# Reading an interface through its side chains: a minibinder for a NERD domain protein

Let's start with the design in hand, a 67-residue minibinder that lays two helices across a largely helical face of a NERD domain-containing protein from the PVC group.

Target: MPIPLKVEKQLFEFGDRWRSAFKYDGTDFYNKEAKRLGGEVKGKAESARAVDLIGLHEASGLWLLEAKDFRGHRSANKRRIQGEVALEVAVKVRDTVAALVGAARKPVTEFPAGKLMKAFERNRPVTVVLWLEDDTFRDEAKAKHQLSVLNNVLKTQLAWLNARTLVLSSAVPNRINDLVVSNLPGAGR

Starting binder: SRDEVLDAIYASFIRSLRRINRQYHRELAAIEARGGSLGDLFALNLKISAKTLRALQTFERARRANQ

The binder's first helix runs from the target's R105, past V101 and L37, to V41. The second returns along L87, R94 and W160, finishing near E121. Nothing here is measured in a lab: every structure and every outcome is computed. At each step we make substitutions in the best design so far, which we'll call the template.

## 1. R26->Q

The binder's R26, on the first helix, only grazes the target's V41. It would seem that R26->Q leaves predicted affinity higher, so it joins the template.

Q26 rests against V41, and the binder's N45 gains hydrogen bonds with the target's L87 backbone and R94. Perhaps a shorter, neutral side chain lets the helices settle more closely.

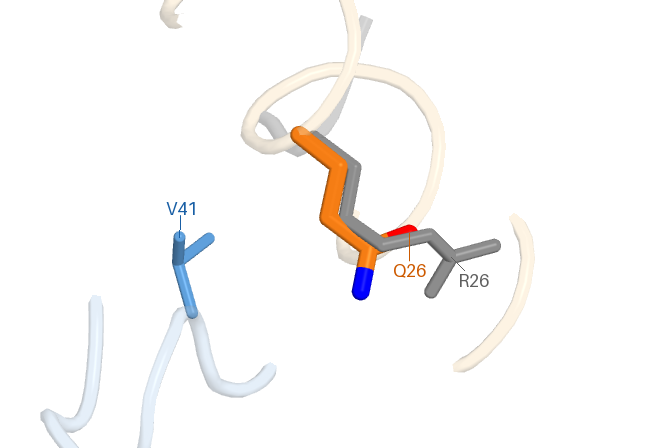
R26->Q beside the target's V41, with the old side chain gray, the new one orange and target residues blue. Here and below, any dashes link polar atoms that lie close in one sampled model; a bond that most other predictions lack is treated as absent in the text.

## 2. F13->R

Earlier in that helix, the binder's F13 leans on the target's V101. With F13->R, the binder is predicted to bind far less tightly.

No reliable bound arrangement emerges, so we have no new contacts to read. Most likely, a charged side chain is a poor replacement for a ring covering a nonpolar patch.

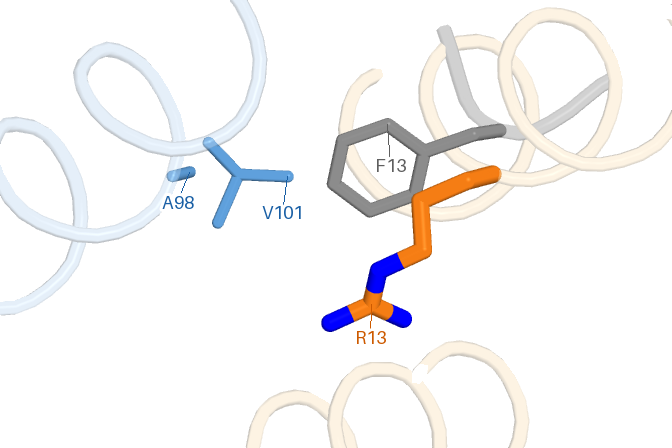
F13->R with the target's A98 and V101.

## 3. S49->E

On the second helix, the binder's S49 hydrogen-bonds to the target's R94 and lies against W160. S49->E yields a binder whose modelled grip is much weaker than the template's.

Again the model cannot place the binder with confidence. You might expect glutamate to pair with R94, but the space beside W160 may be too tight for it.

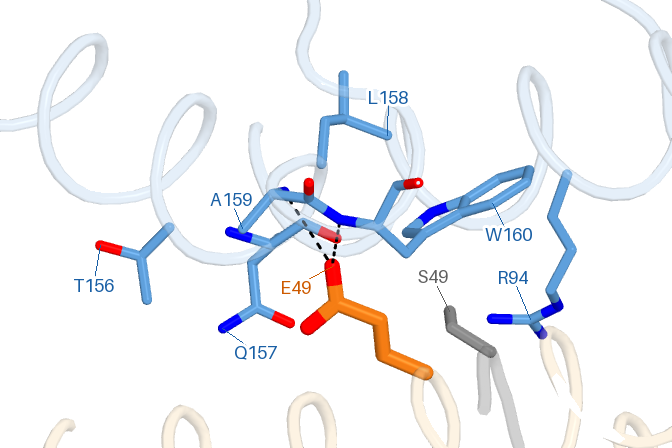
S49->E with the target's R94, Q157 and W160 and their neighbors.

## 4. L6->M, Y10->F, F13->N and L46->M

The binder's L6 brushes the target's R105, Y10 covers G102 and R105, F13 meets V101, and L46 meets Q157. The bottom line on these four: far poorer predicted binding.

There is no trustworthy complex to inspect. Losing the ring at 13 is a plausible cause, though we cannot separate it from the other changes.

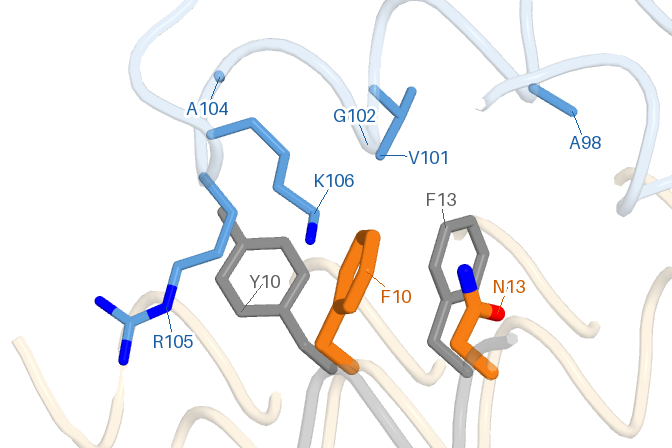
Y10->F and F13->N near the target's V101, G102 and R105.

## 5. L56->A

The binder's L56 touches both V101 and W160 of the target. According to the prediction, L56->A makes the binder much worse at holding on.

The placement becomes uncertain. Alanine is probably too short to span those two hydrophobic side chains, leaving a hollow between them.

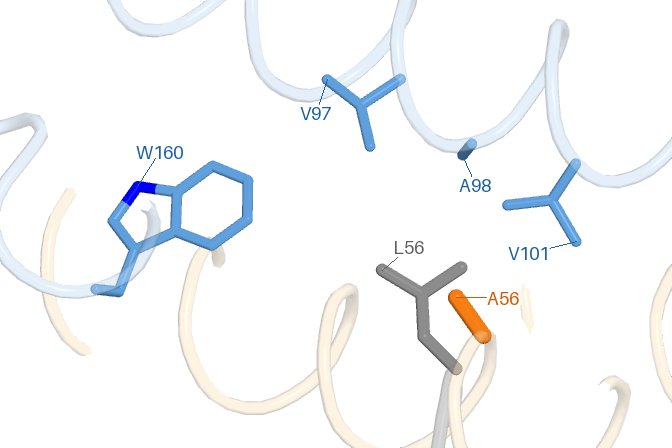
L56->A with the target's V97, A98, V101 and W160.

## 6. Y10->R, F13->I, N21->D and L56->F

The binder's Y10, F13 and L56 surround the target's V101 and G102, while N21 hydrogen-bonds to the L37 backbone and touches G38. Introduced into the template, these substitutions produce a large loss in computed binding.

No dependable docking remains. Two new charges and a reshaped hydrophobic cluster offer several explanations, none of them isolated.

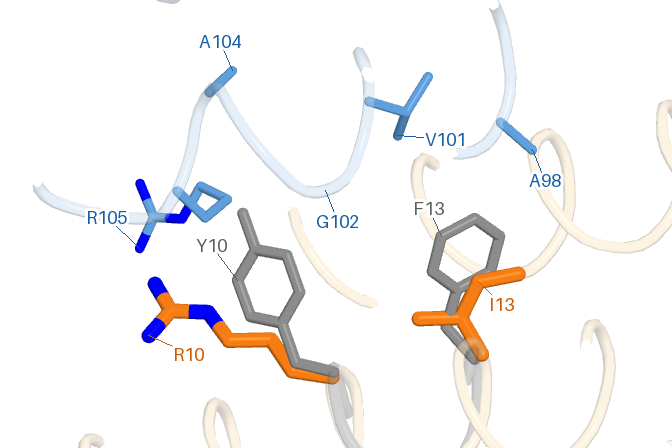
Y10->R and F13->I, laid onto the template's pose, near the target's V101, G102 and R105.

## 7. T52->E

The binder's T52 sits against the target's R94. It would seem that T52->E leaves predicted affinity far lower.

E52 forms a salt bridge with R94, but also comes close to the target's negative D95. The binder's L17 and R18 lose touch with L37, and N21 moves its hydrogen bond to the G38 backbone. Repulsion and disturbed packing apparently outweigh the new ion pair.

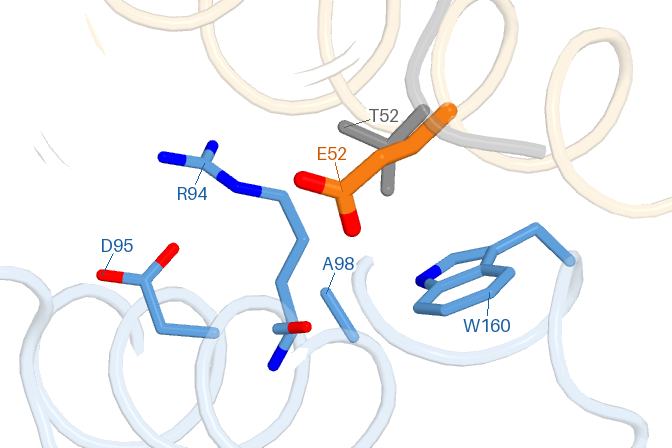
T52->E with the target's R94, D95, A98 and W160.

## 8. Y10->F

Now we take Y10->F alone, removing the hydroxyl from the binder ring that covers the target's G102 and R105. With this substitution, the binder appears in the model to bind less tightly.

F10 keeps both contacts, while the binder's distant N45 loses its hydrogen bonds with L87 and R94. The hydroxyl seems useful, but the local contacts don't tell us why.

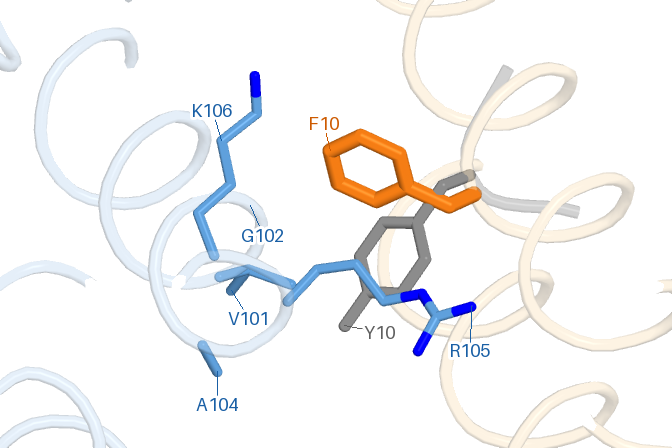
Y10->F with the target's V101, G102 and R105.

## 9. E60->F

Late in the second helix, the binder's E60 lies near the target's E121. E60->F yields a binder expected to grip more firmly, and we carry it forward.

F60 nestles against the target's V101, M117, F120 and E121. The likely benefit is twofold: a repulsion between like charges disappears, and a ring fills a mostly hydrophobic site. Elsewhere, the binder's D3 gains a backbone hydrogen bond with R105, while R22 loses contact with E40 and N45 loses its bond to L87.

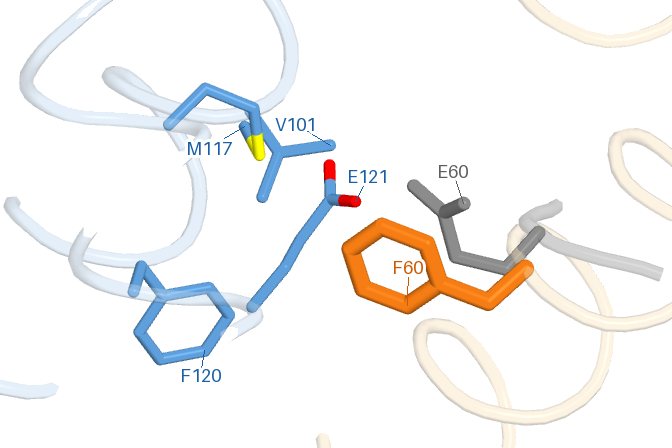
E60->F with the target's V101, M117, F120 and E121.

## 10. L17->Y, H25->Q, F42->L and S49->R

The binder's L17 touches the target's A98, and H25 touches V41 and E46. F42 meets L87, V153 and Q157, and S49 sits by R94 and W160. The bottom line on this set: much poorer modelled binding.

Y17 reaches L37 and R94 and hydrogen-bonds to D95, while R49 bonds to the T156 backbone. But Q25 lets go of E46, L42 keeps only L87, and R49 lacks serine's bond to R94. Crowding at 49 would fit step 3, although any of the four could contribute.

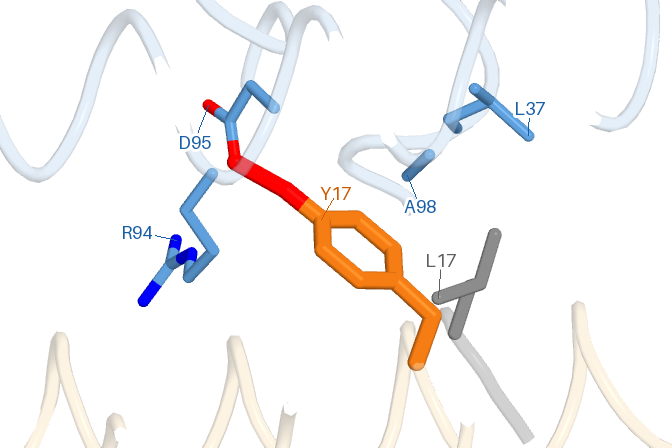
L17->Y with the target's L37, R94, D95 and A98.

## 11. F13->Y, N21->Q, F42->L and T52->V

Here the binder's F13 lies on the target's V101, N21 at L37 and G38, F42 by L87, V153 and Q157, and T52 on R94. According to the prediction, these substitutions make the binder better at holding the target, so all four enter the template.

Y13 keeps V101 and adds a hydrogen bond to the A98 backbone. The longer Q21 trades its bond to L37 for one to D95. L42 retains phenylalanine's partners, and V52 touches W160 as well as R94. Each looks reasonable, but we can credit only the group. Notice that F42->L also appeared in step 10, so its company evidently matters.

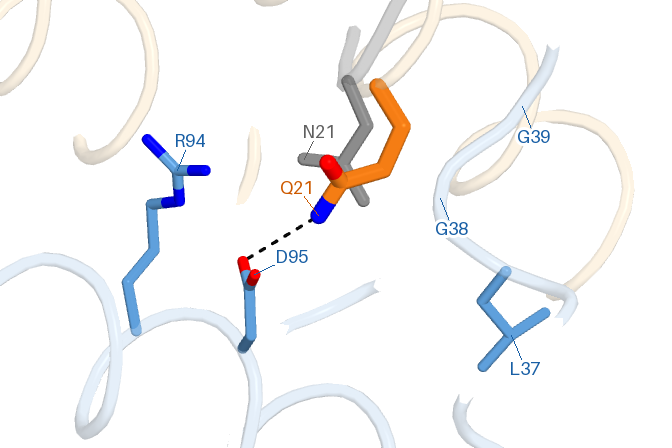
N21->Q with the target's L37, G38, R94 and D95.

## 12. L42->Q

The binder's L42 rests on the target's L87, V153 and Q157. Introduced into the template, L42->Q produces essentially no net change in predicted binding, and we keep leucine.

Q42 gives up packing with V153 and Q157 but preserves the L87 contact and the backbone hydrogen bond with Q157. That may be all this position needs.

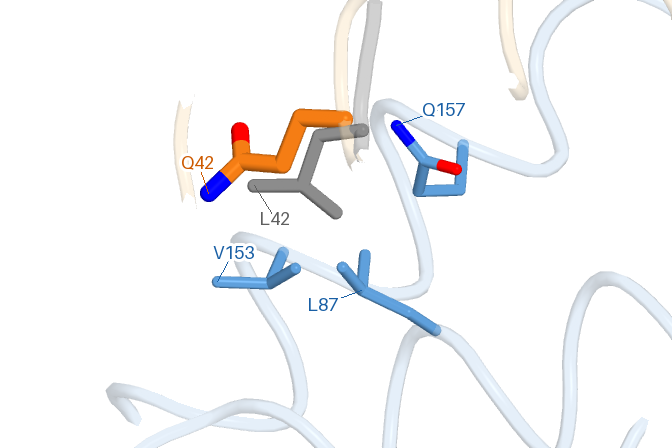
L42->Q with the target's L87, V153 and Q157.

## 13. L53->W

The binder's L53 lies against the target's W160. It would seem that L53->W leaves computed affinity about where it was, so the template stands.

W53 also touches W160, while the binder's V52 loses that contact. The larger ring finds no new partner, which may explain why the bulk buys nothing.

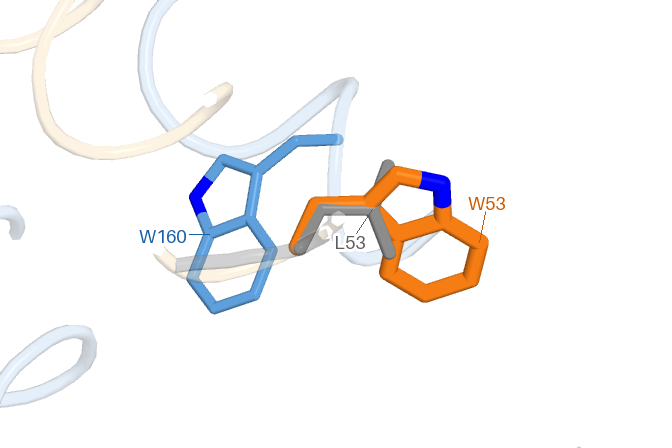
L53->W with the target's W160.

## 14. L46->T

The binder's L46 leans on the target's Q157. With L46->T, the binder is predicted to bind about as tightly, and leucine stays.

T46 replaces that packing with a hydrogen bond to Q157, amid a few contact shifts elsewhere. Glutamine offers both a carbon stem and a polar tip, so either kind of partner may serve.

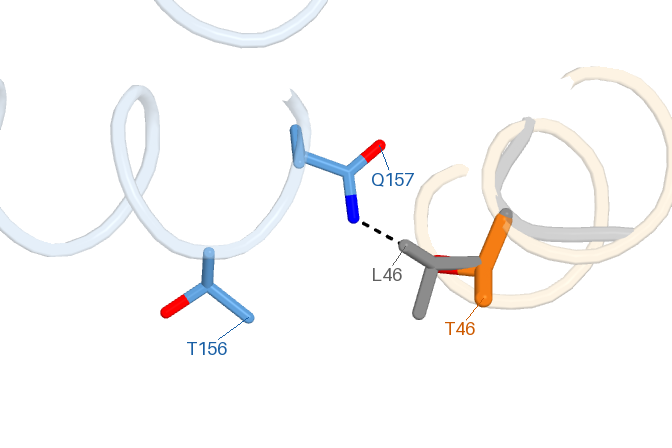
L46->T with the target's T156 and Q157.

## 15. L6->Q

Near the binder's amino terminus, L6 just skims the target's R105. L6->Q yields a binder with much the same expected grip, and we leave the template alone.

Q6 is equally remote from R105, and the binder's Q26 regains a V41 contact lost in step 11. Position 6 is probably too peripheral to matter much.

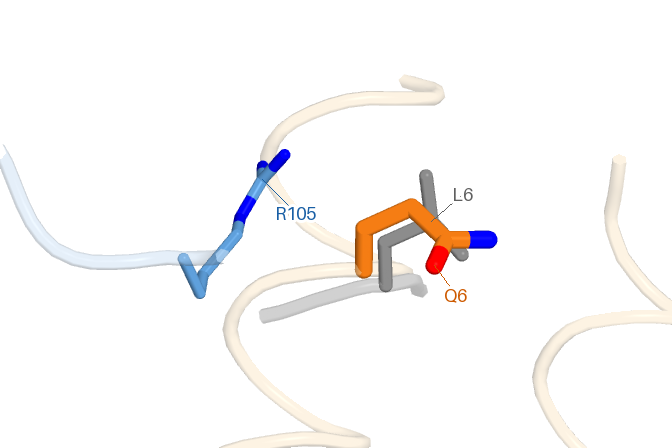
L6->Q with the target's R105.

## What this target wants

The best design is the one from step 11, carrying F13->Y, N21->Q, R26->Q, F42->L, T52->V and E60->F. Its predicted binding is far better than the starting design's, and its interface is modelled with confidence.

Final binder: SRDEVLDAIYASYIRSLRRIQRQYHQELAAIEARGGSLGDLLALNLKISAKVLRALQTFFRARRANQ

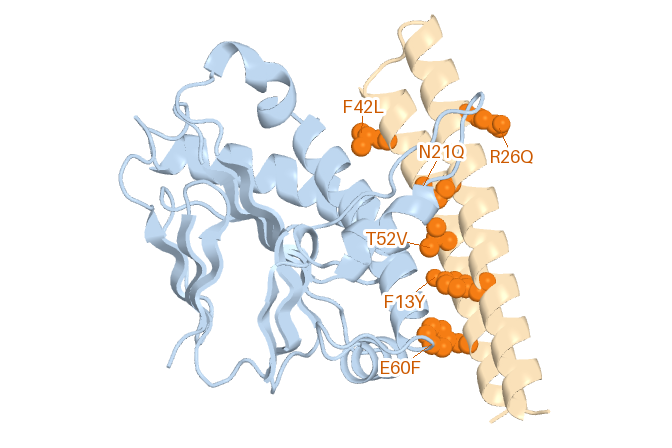
The final complex, with the target pale blue, the binder pale orange and side chains that differ from the start as orange spheres.

The predictions favor a hydrophobic cluster around the target's V101: an aromatic ring at binder position 13, leucine at 56, and phenylalanine at 60 reaching M117 and F120. Beside it, tyrosine is preferred to phenylalanine at 10.

Near the target's R94 and W160, they favor compact, uncharged residues, with serine at 49 and valine or threonine at 52. Neutral glutamine suits 26 and, as part of a group, 21. Binder positions 6, 42, 46 and 53 each tolerate the alternative tried alone. Salt bridges from the binder's D7 to R105 and R63 to E121 are present at both start and finish, though never tested.

As for what to avoid, the predictions argue against arginine at 13, shrinking 56 to alanine, and glutamate at 49, 52 or 60. Before you offer the target's R94 an opposite charge, look at its neighbors, D95 and W160.